Binder mutations against a Bacteroidota START-like domain-containing protein

The target is a START-like domain-containing protein from Bacteroidota.

Target sequence: MKEAFRLEYSLKGSVPVLWKLISTPNGLSEWFADNVQAEDSIYTFQWGRTSEQAEVVSMVQGESIRYRWLDEPEDTYFEFNIQYSELTGNVSLWVTDYAEPEDQEDAVNLWNYEIEKLMRRSGM

Starting minibinder sequence: RLVDAIVRVPRAARREVEERLEALRAFAERVGEGSHEIELEVAASGTGLDARIYVRSRHRLLRRLANMVRDQLRSL

Structure prediction before any mutation:
């Protein structure tokens, strides 16, 4: 049974830039997939010649966005949540995902790889 | 449900390519309760190597890891 896990990444830069990177087709195309297109709430992510679809199932503008892979169990999702400290100026990105417990280490390694791409390609 | 990519890599990178493909194969074997069709190969091609990553699977993480390896090989 897949279980939720959550990761925190400390980033540099601005919340509006991070929001565009995690919530828009053009933004996601910079780091997460080779190309992303959207029709309404359905995002199509492409890697090479293959594609996978997810639905945006909830969103709080500038704060969080939750996606559900259309071919996964209906109670799973992946989610990005931005936390910003006005006191310190620190920006954090929280990622929530689902994986089988025995797969969690590999899923975390994948997220580390993807977020490192985000940081490198956006200067965050 | 399919990852199918061929990545050209330098001949000097053969060992690293083989290690990454073997790690992917080991993951696929570990999670193989479902049926997977997997072809992970390296062959000489001109002055370099072609690495083929073919994964047909319902297992999303396996497909995502295959795409990660594809990206890593492209940066060699």

Every complex described here is a computed model, and the outcomes drawn from those models are predictions, not measurements.

The first candidate combines L2->E, H59->N and N67->E in the binder and ranks about level with the starting sequence, which remains the parent. On the first strand, E2 gains a salt bridge to target R49 and a backbone hydrogen bond to target T50. Loop residue 59 loses its faint contact with target D103, while position 67, in the second helix, still lies against target W47. Losses elsewhere, including binder R70's salt bridge to target D34, may offset the gains.

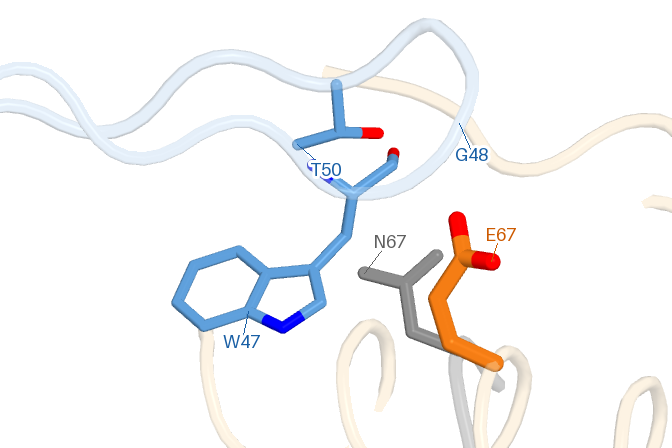
Binder N67->E beside target W47, G48 and T50, with the old side chain in gray, the new one in orange and target residues in blue. Only one of the repeated predictions is pictured each time, with dashes for its possible hydrogen bonds; the text counts only contacts that most of the models share.

R64->G, in the binder's second helix, underperforms in silico. Arginine rests against target F32, W47 and L110 and pairs its charge with target E114. Glycine only grazes L110, so the likely cost is losing a side chain that serves both a hydrophobic patch and a nearby acid.

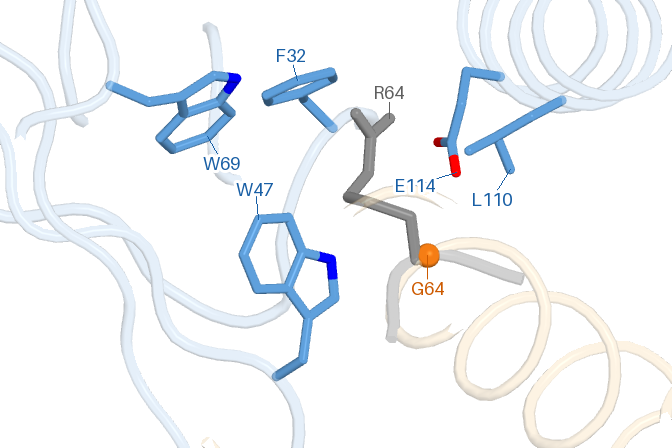
Binder R64->G with target F32, W47, W69, L110 and E114.

With L2->Q on the first strand, the ranking is essentially unchanged. Leucine and glutamine both merely brush target T50, suggesting that neither side chain contributes much.

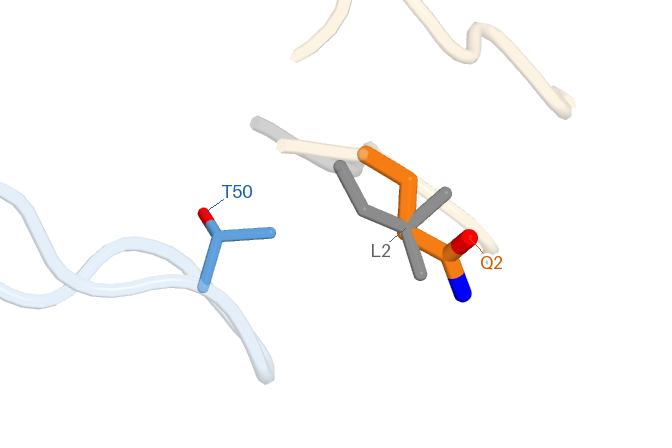
Binder L2->Q next to target T50.

R60->P, in the second helix, is predicted to destabilize the complex greatly. Arginine forms salt bridges with target E52, D71 and E72 and leans on target W69. Proline touches target D71 and E72 but cannot pair with their charges, and binder R64 also loses its contacts with target W47 and E114.

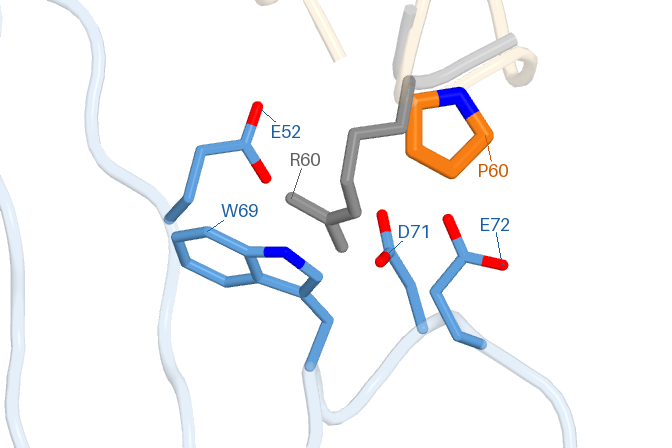
Binder R60->P among target E52, W69, D71 and E72.

Farther along that helix, Q72->N ranks worse. Both residues sit against target Y113, so the contacts do not explain why the shorter amide falls behind.

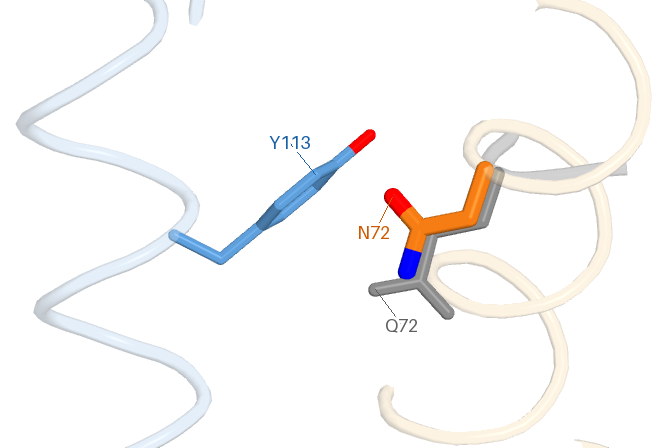
Binder Q72->N beside target Y113.

The neighboring binder mutation D71->E outperforms the parent sequence in silico and is carried forward. Either acid forms a salt bridge with target K117 and sits near the like charge of target D34. Glutamate also lies against target Y113 and hydrogen bonds to it, probably because its extra methylene provides the reach.

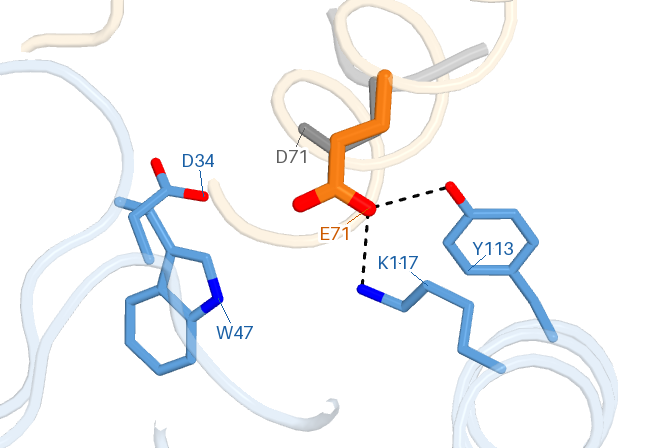
Binder D71->E with target D34, W47, Y113 and K117.

At the binder's N terminus, R1->H ranks better and joins the parent sequence. The arginine, which pairs with target D71 in the starting model, has no stable partner by this stage, and histidine only skims that aspartate. So light a contact leaves the gain largely unexplained.

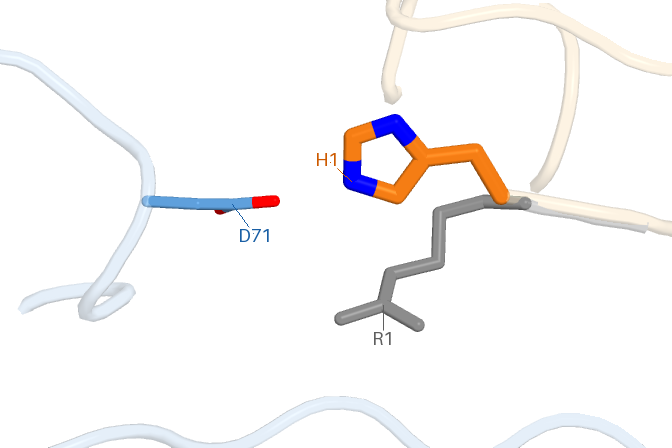
Binder R1->H near target D71.

A candidate carrying L2->H, R30->N and L65->A is predicted to bind much more weakly. H2 settles against target T50 and adds a backbone hydrogen bond, but N30, in the first helix, gives up arginine's salt bridges to target D103 and D106. In the second helix, A65 loses a marginal contact with target D106, and R64 parts from target W47 and E114. Removing a positive charge beside an acidic helix is a plausible cause, though the three mutations cannot be separated.

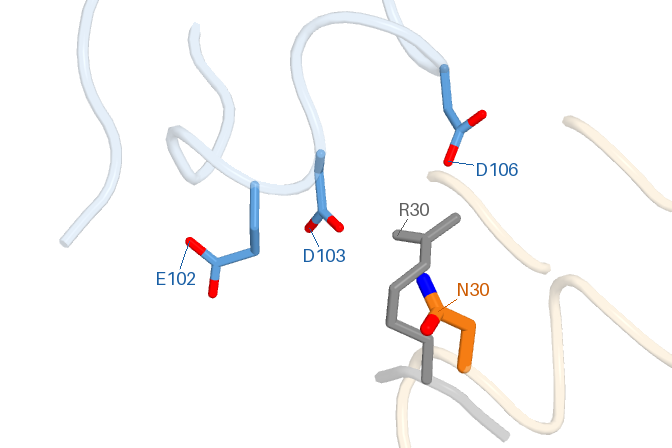
Binder R30->N with target E102, D103 and D106.

Together, R60->H, N67->H and R70->I in the second helix leave the ranking about where it is, and they are not kept. H60 trades arginine's salt bridges for close contact with target E52 and W69 and a hydrogen bond to W69. H67 stays against target W47, while I70 loses the salt bridge to target D34. The tie could conceal opposing effects.

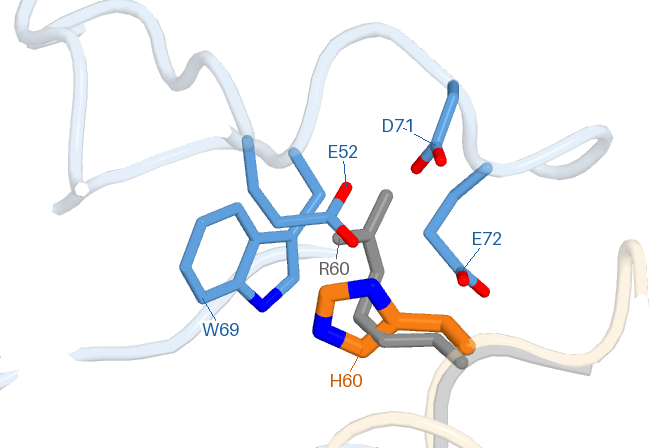
Binder R60->H with target E52, W69, D71 and E72.

Combining R60->H with V42->R and T47->L is predicted to stabilize the complex, and all three enter the parent sequence. H60 nestles against target E52, W69 and E72 and hydrogen bonds to W69, while binder L65 gains contact with target D106. Position 42, on the second strand, and position 47, in a loop, have no lasting target contact before or after. A polar ring seems to suit this aromatic and acidic site, but the other two mutations may contribute through the binder's fold.

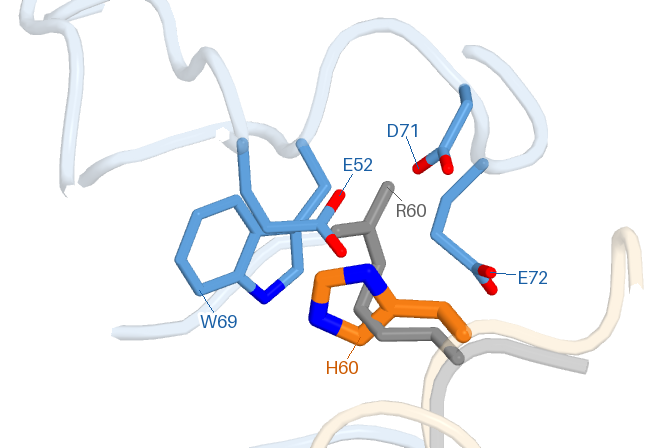
Binder R60->H shown against target E52, W69, D71 and E72.

L61->F, in the second helix, ranks far worse. Leucine fits against target D103 and A107, whereas the phenylalanine candidate cannot be placed reliably on the target. The ring may be too bulky for this spot on the target helix.

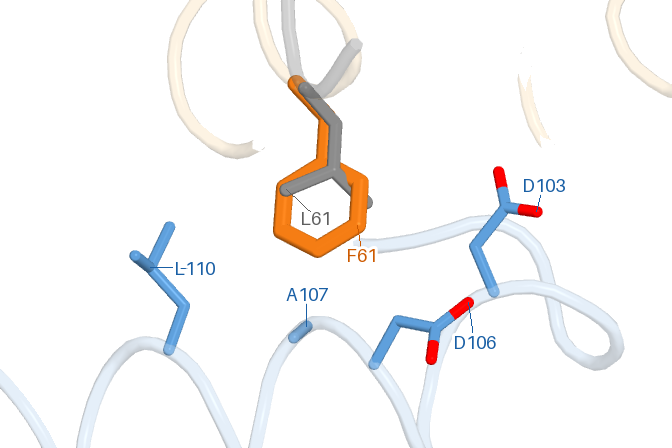
Binder L61->F with target D103, D106, A107 and L110.

With E71->M, the binder is predicted to bind more weakly. Methionine loses the salt bridge to target K117 and the hydrogen bond to target Y113, keeping only glancing contact with target D34 and Y113. Relief from charge repulsion near D34 apparently does not repay those losses.

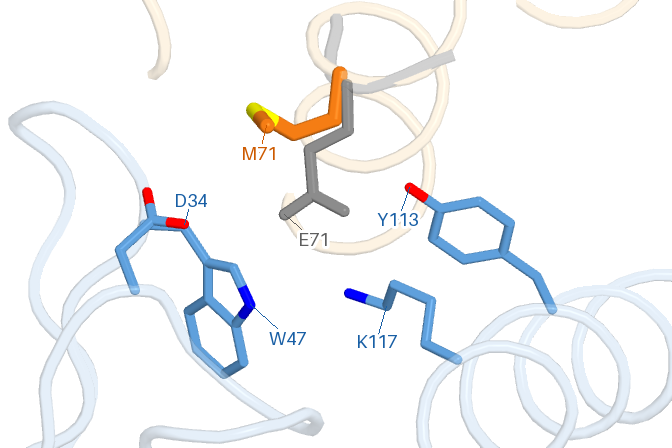
Binder E71->M with target D34, W47, Y113 and K117.

F27->N, in the first helix, underperforms by a wide margin in silico. Phenylalanine lies across target D103 and D106, and with asparagine the binder's placement becomes uncertain. The broad ring may both cover the target helix and support the binder's own packing.

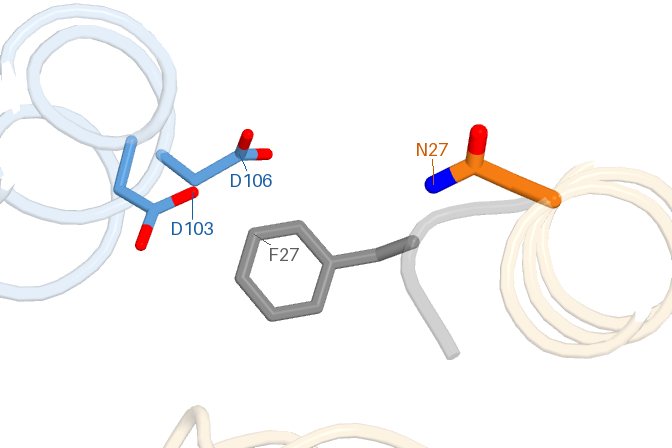
Binder F27->N, overlaid on the parent's pose, with target D103 and D106.

The reversion H60->R ranks far worse. Histidine's fit against target E52, W69 and E72 gives way to a model too uncertain to assign contacts. Arginine forms salt bridges here in earlier parents, so its value appears to depend on the rest of the sequence, possibly binder R42 and L47.

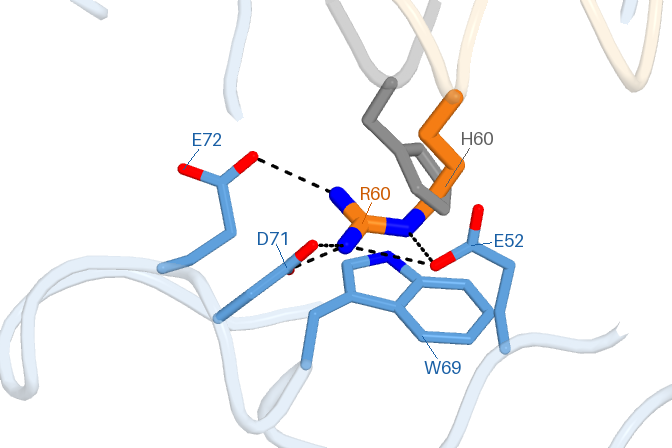
Binder H60->R among target E52, W69, D71 and E72.

In the adjoining loop, H59->R is predicted to destabilize the complex severely. Histidine scarcely reaches target D103, yet the arginine candidate has no dependable docked position. The contacts do not account for so large an effect.

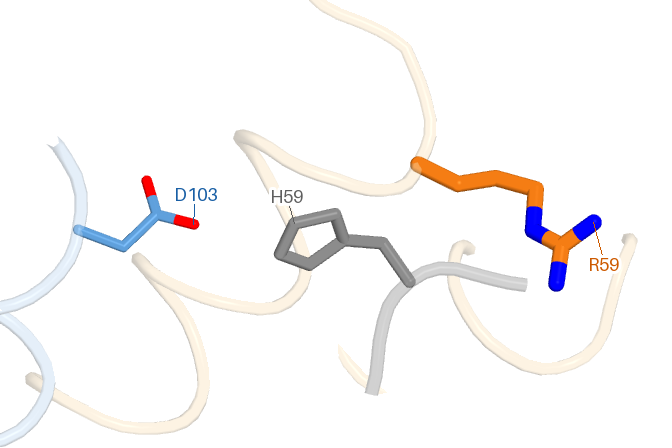
Binder H59->R, overlaid on the parent's pose, near target D103.

On its own, N67->H underperforms in silico. Histidine keeps the contact with target W47 but exchanges asparagine's hydrogen bond to target T50 for bonds to target D34 and the backbone of G48. Meanwhile, binder L2 and H60 lose their hydrogen bonds to target T50 and W69, respectively, suggesting that the local gains disturb the wider fit.

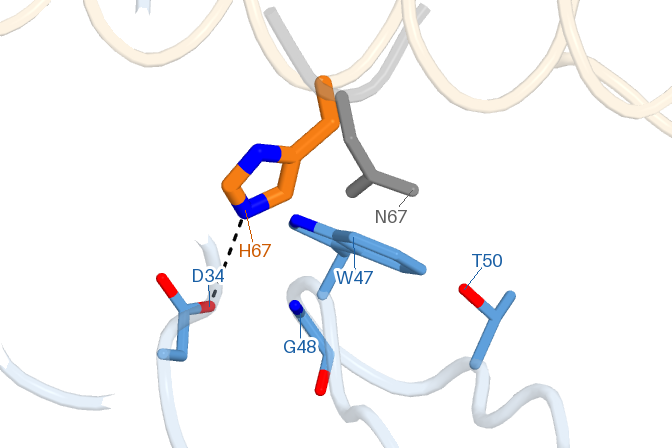
Binder N67->H with target D34, W47, G48 and T50.

The candidate with H60->Q, R70->I and E71->D ranks worse. Q60 retains only a contact with target W69, without the hydrogen bond, and I70 drops the salt bridge to target D34. Binder D71 still bonds to target Y113 and K117 but no longer lies against the tyrosine. Binder R64 also loses target W47 and E114, and no single mutation can be assigned the decline.

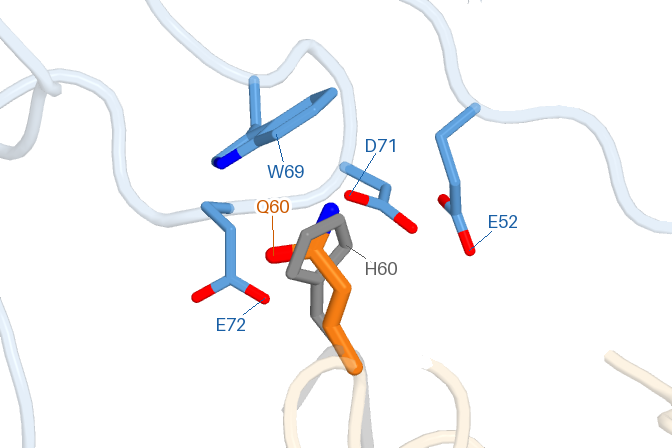
Binder H60->Q with target E52, W69, D71 and E72.

Introducing F27->H, R64->Y and M68->I across the two helices gives a candidate predicted to bind far more weakly. In the parent sequence, F27 covers target D103 and D106, R64 spans the hydrophobic patch and target E114, and M68 meets target L110 and Y113. The new model is too uncertain to show which of these contacts survive or which mutation matters most.

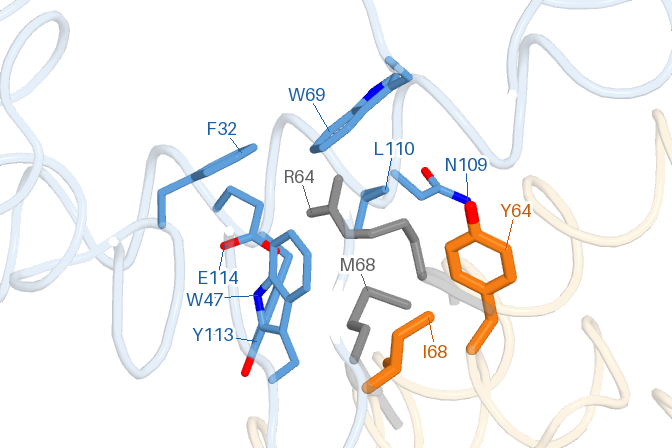
Binder R64->Y and M68->I, overlaid on the parent's pose, with target residues including F32, W47, L110, Y113 and E114.

The best design overall carries R1->H, V42->R, T47->L, R60->H and D71->E. It ranks far better than the starting sequence, and its interface is modeled with confidence.

Final sequence: HLVDAIVRVPRAARREVEERLEALRAFAERVGEGSHEIELERAASGLGLDARIYVRSRHHLLRRLANMVREQLRSL

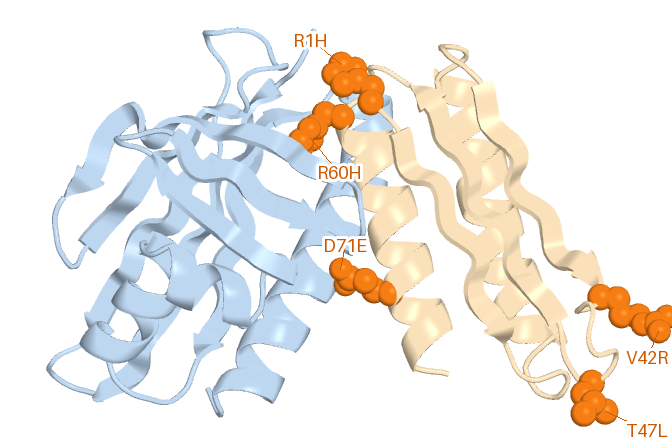
The whole final complex, with the target in pale blue, the binder in pale orange and side chains that differ from the start as orange spheres.

The predictions favor a binder whose second helix carries most of the interface. In the final sequence context, they prefer histidine at 60 against target W69, leucine at 61 against target D103 and A107, and arginine at 64 to cover target F32, W47 and L110 while pairing with E114. Farther along, they favor asparagine at 67 by target W47 and T50, glutamate at 71 to reach target Y113 and K117, and glutamine at 72 against the same tyrosine. The first helix adds a phenylalanine ring at 27 over target D103 and D106. Binder R30, R63 and R70 pair with target acids, and M68 provides hydrophobic contact, though none of these is tested alone.

The predictions disfavor glycine at 64, proline at 60, a bulky ring at 61, histidine at 67, an uncharged methionine at 71 and asparagine at 27 or 72. Although the target site is rich in acids, they also argue against adding positive charge indiscriminately: arginine at binder position 59 or 60 ranks far worse in the final background.